Q: What is the target, and where does the binder sit?

A: It is bS20, a small ribosomal subunit protein from Cyanothece sp. The site is a mostly helical surface in its C-terminal portion. Every structure and effect on binding here is computed, not measured.

Q: The binder is a nanobody, numbered sequentially along its chain.

Target: MANIKSAIKRVEITERNRLHNKSYKSAVKTLTKKYFDAVAAYSASPSNDALQAAQTSLSAAFSKIDKAVKRGVIHRNNGARKKARLARALNRHLANAAS

Starting binder: QVQLQESGGGLVQPGGSLRLSCAASGFTVRNAFMRWYRQAPGEEREFVAFIINGTGITNYADSVKGRFTISRDNGKNTLYLQMNSLKPEDTAVYFCVANRPGYPTSWGQGTQVTVSS

Structure prediction before any mutation:
Amino acid sequence: MANIKSAIKRVEITERNRLHNKSYKSAVKTLTKKYFDAVAAYSASPSNDALQAAQTSLSAAFSKIDKAVKRGVIHRNNGARKKARLARALNRHLANAAS
Amino acid sequence: QVQLQESGGGLVQPGGSLRLSCAASGFTVRNAFMRWYRQAPGEEREFVAFIINGTGITNYADSVKGRFTISRDNGKNTLYLQMNSLKPEDTAVYFCVANRPGYPTSWGQGTQVTVSS
Repeated sequence: MANIKSAIKRVEITERNRLHNKSYKSAVKTLTKKYFDAVAAYSASPSNDALQAAQTSLSAAFSKIDKAVKRGVIHRNNGARKKARLARALNRHLANAAS
Repeated sequence: QVQLQESGGGLVQPGGSLRLSCAASGFTVRNAFMRWYRQAPGEEREFVAFIINGTGITNYADSVKGRFTISRDNGKNTLYLQMNSLKPEDTAVYFCVANRPGYPTSWGQGTQVTVSS
């Protein structure tokens, strides 16, 4: 009786954790795409408003990656690699700033 | 009125360190996209580092990564660039730059950094 209840509880926790992890990974993917789209829009039509949109999207993606790392959904080395890729994309478009 | 005033430049030997400061007035550095650029004689201005508004995410040009650190002190409304392990190639005028939504890009007057024996 107690062993069966414990086994059922473990299955329920495992499935909840699997769905939770998938939601975090999906959100990271979505925010990353929005960020790269914002960087592309800035590159095509530079303006301070477009730059602000890219910064906002970068902050949102970093926040979700950091939360995913804190929750154990993404390993910290993988999180660091993802963040480096994001920051590098914006950096590329800042190399020779227009006056 | 927005003003950016750089200081802390000077002559330093290779391998040395300097800390540049950029005192801002007329806006809050935490609320702006803050950057350092540099310009060597006869060259175009080159990106060095940025720190974004709010959260303070930073990034660096590959040529300075691991040697330079951008930071800010919101209490003093000041942006910093800590430059370590300086090389002759780092010789340039260094500019503080601020971007805010709805405003033109703001540039400081620059501070000279010279790395020479």

Is the first candidate, I52M in CDR2, predicted to bind more strongly?

A: No, more weakly. I52 rests against target Q55. Methionine is longer and more flexible, but with no reliable pose for it, a poor fit is only an inference.

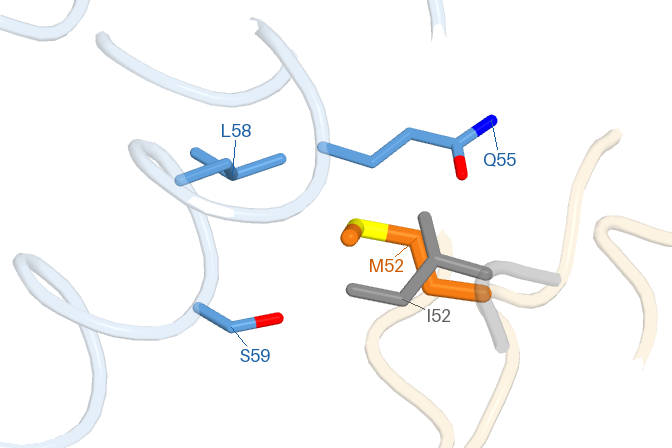
I52M near target Q55, L58 and S59, with the old side chain gray, the new one orange and target residues blue. In every panel, a dashed line is a polar contact in that particular model; a bond that most other predictions lack is treated as absent in the text.

Q: Is F33Y in CDR1 an improvement over the baseline?

A: No, it is a predicted step backward. F33 lies against target L51, Q55 and L94. The tyrosine's placement is uncertain, but its hydroxyl may suit those leucines poorly.

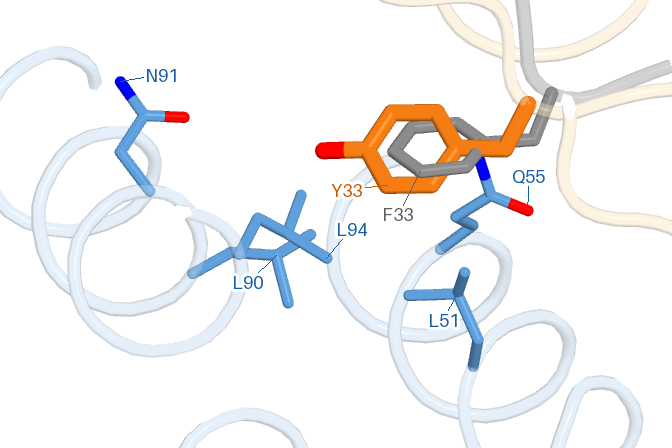
F33Y near target L51, Q55, L90 and L94.

Q: Are F50D and N53S in CDR2, with P101M in CDR3, favourable?

A: Unfavourable, by prediction. F50 covers target L90, N91 and L94, N53 hydrogen-bonds to target Q52 and Q55, and P101 touches that Q52. A charge beside leucines is a plausible cost, but the pose is unresolved and no substitution is isolated.

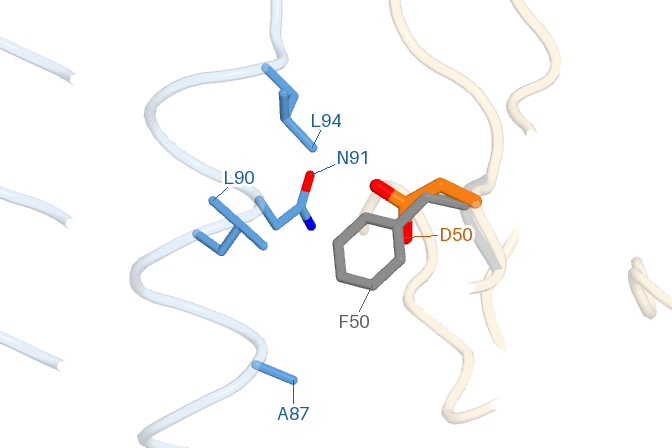
F50D, overlaid on the earlier pose, near target L90, N91 and L94.

Q: Does N99Y in CDR3 make the binder stickier?

A: No, it is expected to be less sticky. N99 hydrogen-bonds to target N48 and nestles against target L51. The ring may be too bulky, though its position is unclear.

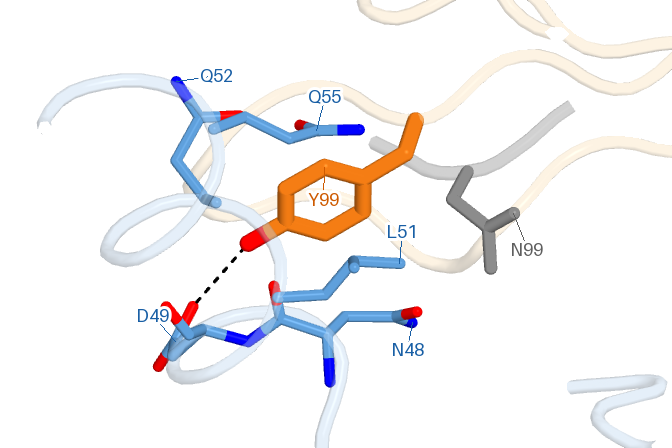
N99Y near target N48, L51 and Q52.

Q: How would you characterise F50L, N53S and N59Y, all in CDR2?

A: Predicted binding is impaired. Besides shrinking F50 and N53, this replaces N59, which touches target A87 and hydrogen-bonds to target N91. No dependable structure emerges to apportion blame.

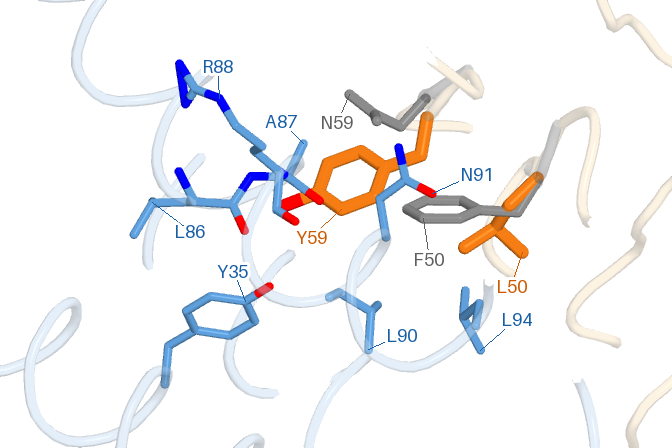
N59Y and F50L, overlaid on the earlier pose, near target A87, L90, N91 and L94.

Q: Is I57V in CDR2, with T105N in CDR3, predicted to bind more strongly?

A: No, more weakly. I57 sits against target L58, S59 and F62, while T105 only grazes target N48. Valine may fill that patch less well, but the pose is uncertain and the effects are inseparable.

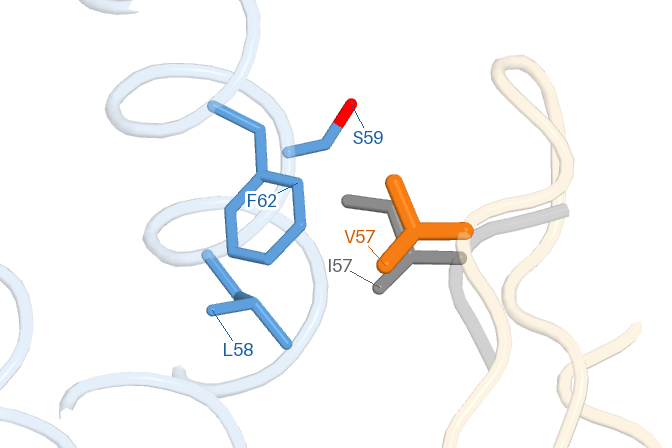
I57V near target L58, S59 and F62.

Q: Do F33P, N53T and N99Y improve on the baseline?

A: No, the prediction worsens, with no settled pose. Proline removes the ring facing target L51 and L94, threonine replaces the amide bonded to target Q52, and N99Y already fares poorly alone.

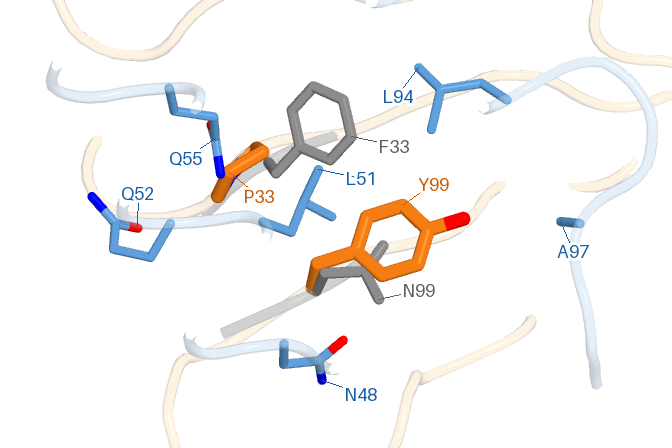
N99Y and F33P, overlaid on the earlier pose, near target N48, L51 and L94.

Q: Is N99S favourable or unfavourable?

A: Favourable in the prediction, so it becomes the baseline. Serine gives up asparagine's hydrogen bond to target N48 and only brushes that residue and target L51. Lost contacts don't explain a gain; perhaps a small residue lets the loop settle.

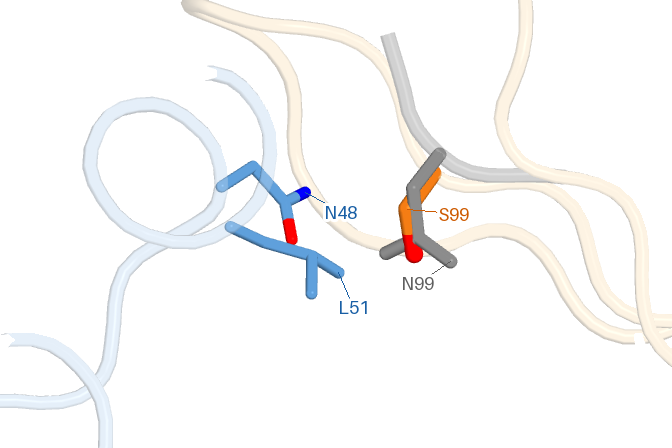
N99S near target N48 and L51.

Q: Does S99R make it stickier?

A: No, it is predicted to be far less sticky. A long, charged side chain replaces the serine beside target N48 and L51, and no credible pose results. As with tyrosine, crowding is a likely cause.

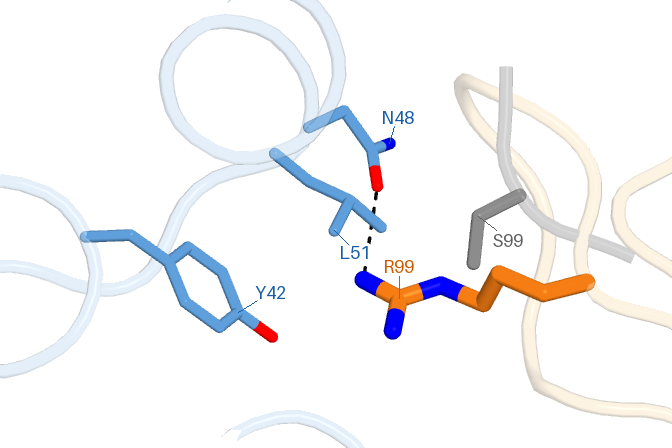
S99R near target Y42, N48 and L51.

Q: What is the outcome of I52T with P101K?

A: Predicted binding is greatly improved, and both are carried forward. T52 still touches target Q55 but lets go of target L58, which isoleucine reaches in the baseline. K101 keeps proline's contact with target Q52 and adds target D49, whose negative charge may suit lysine. Binder F33 also gains target L90, and binder S99 hydrogen-bonds to target N48. Neither substitution can be credited alone.

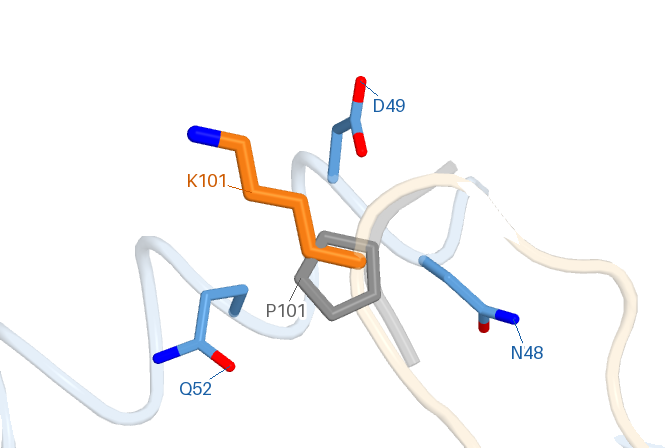
P101K near target N48, D49 and Q52.

Q: Are F33Y, T52P and N59Q predicted to strengthen binding?

A: No, they weaken it greatly, and the arrangement is uncertain. F33Y is already unfavourable alone. Proline could distort CDR2 beside target Q55, and the longer glutamine could misalign the bond to target N91.

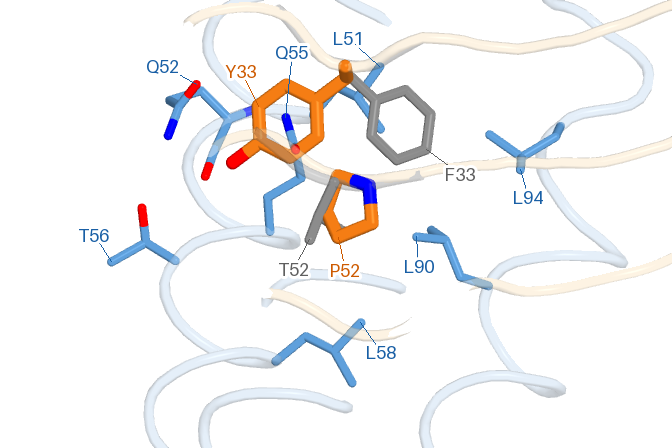
F33Y and T52P, overlaid on the earlier pose, near target L51, Q55, L90 and L94.

Q: Are I57T, N59D and, in CDR3, G102Y an improvement?

A: No, they are a large predicted step backward. Threonine adds polarity where I57 meets target L58 and F62, aspartate cannot donate a side-chain hydrogen bond to target N91, and tyrosine may disturb G102's backbone bond to target D49. Without a trustworthy pose, each remains a suspect.

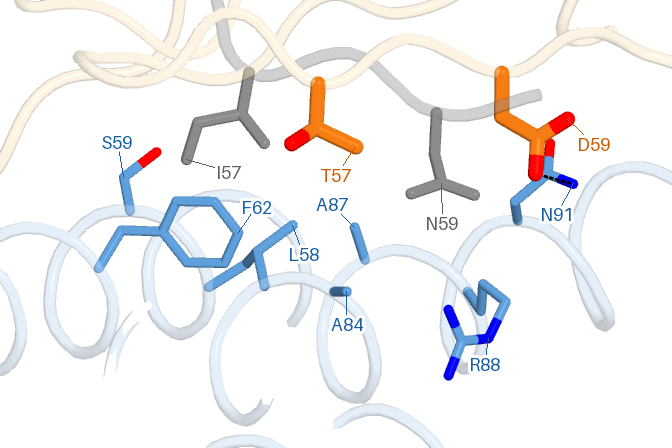
N59D and I57T near target L58, F62, A87 and N91.

Q: Are N53R, I57V and N59E favourable?

A: They are computed to be strongly unfavourable. R53 keeps the backbone bond to target Q55 but trades the hydrogen bond with target Q52 for one with target T56. V57 loses target S59, and E59 touches target N91 without hydrogen-bonding to it. Binder F50 gains target L58, while binder S99 loses its bond to target N48. The losses apparently outweigh the gains.

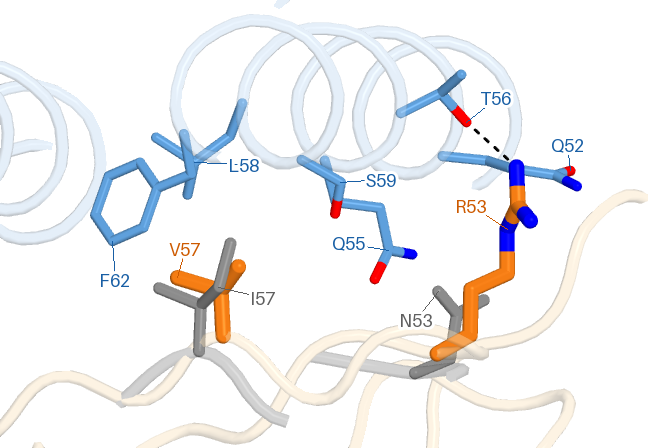
N53R and I57V near target Q52, Q55, T56, L58 and F62.

Q: Does F33V make the binder stickier?

A: No, it is modelled as much less sticky, with no clear pose. F33 spans target L51, Q55, L90 and L94, and valine is probably too short to do so.

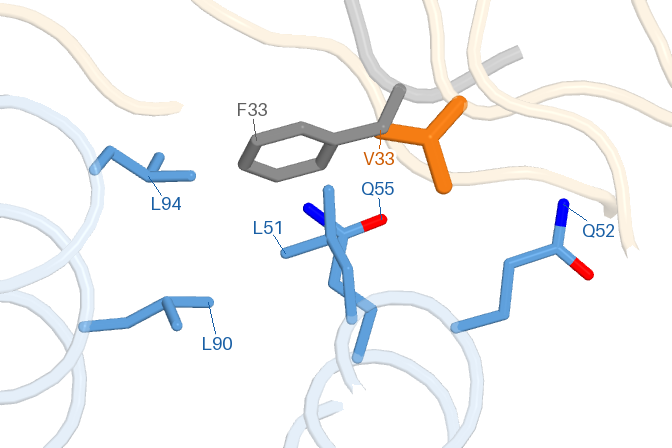
F33V near target L51, Q55, L90 and L94.

Q: How do S99T and Y103S, both in CDR3, fare?

A: Predicted binding is greatly impaired. T99 touches target N48 and L51, swapping serine's hydrogen bond to N48 for a backbone bond to target Q52. S103 keeps tyrosine's backbone bond to target N48. Despite gains in CDR2, binder F33, R35 and K101 lose target L90, L94 and D49 respectively. Either substitution could be shifting the fit.

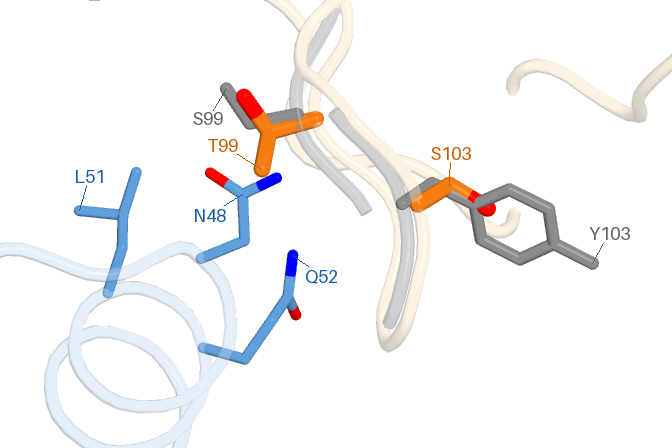
S99T and Y103S near target N48, L51 and Q52.

Q: Are V29I in CDR1, T55N in CDR2 and T105N predicted to strengthen binding?

A: Yes, and all are kept. Binder residue 29 has no stable contact either way, and N55 preserves threonine's hydrogen bond to target S59. N105 keeps the bond to target N48 and also reaches target S99, hydrogen-bonding to its backbone, while binder S99 loses its bond to N48. The amide's reach may help, but T105N also appears in the weaker candidate with I57V, so credit is uncertain.

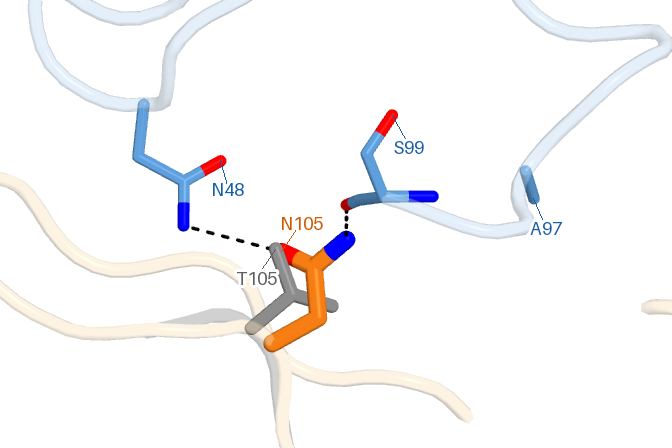
T105N near target N48, A97 and S99.

Q: Which design is best overall?

A: The one carrying V29I, I52T, T55N, N99S, P101K and T105N. It has a confidently modelled interface and is predicted to bind far better than the start.

Final binder: QVQLQESGGGLVQPGGSLRLSCAASGFTIRNAFMRWYRQAPGEEREFVAFITNGNGITNYADSVKGRFTISRDNGKNTLYLQMNSLKPEDTAVYFCVASRKGYPNSWGQGTQVTVSS

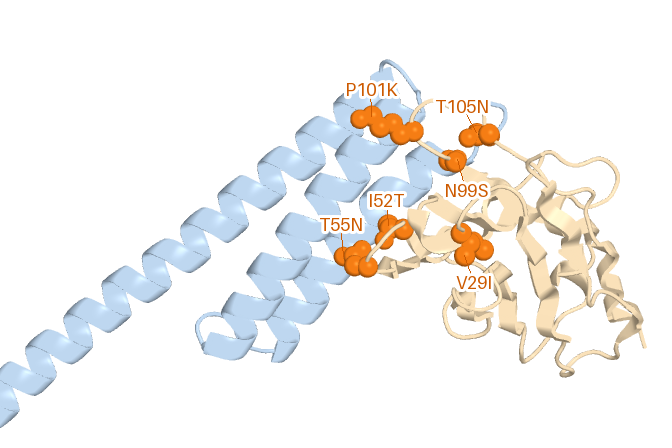
The final complex, target pale blue and binder pale orange, with side chains that differ from the start as orange spheres.

Q: What does this target want from a binder?

A: The predictions favor a hydrophobic core: binder F33, F47 and F50 around target L94, with F33 also covering target L51 and L90, and binder I57 against target L58 and F62. Around it they favor neutral hydrogen bonders: binder N53 to target Q52, N59 to target N91, Y37 to the backbone of target L94, and N105 to target N48. Small serine suits binder position 99, and T52 and K101 are favored as a pair, with the lysine beside target D49.

They disfavor tyrosine or valine at binder position 33 and bulky residues at 99. Replacing binder F50, N53, I57 or N59 also fares poorly, though the evidence comes only from combined substitutions.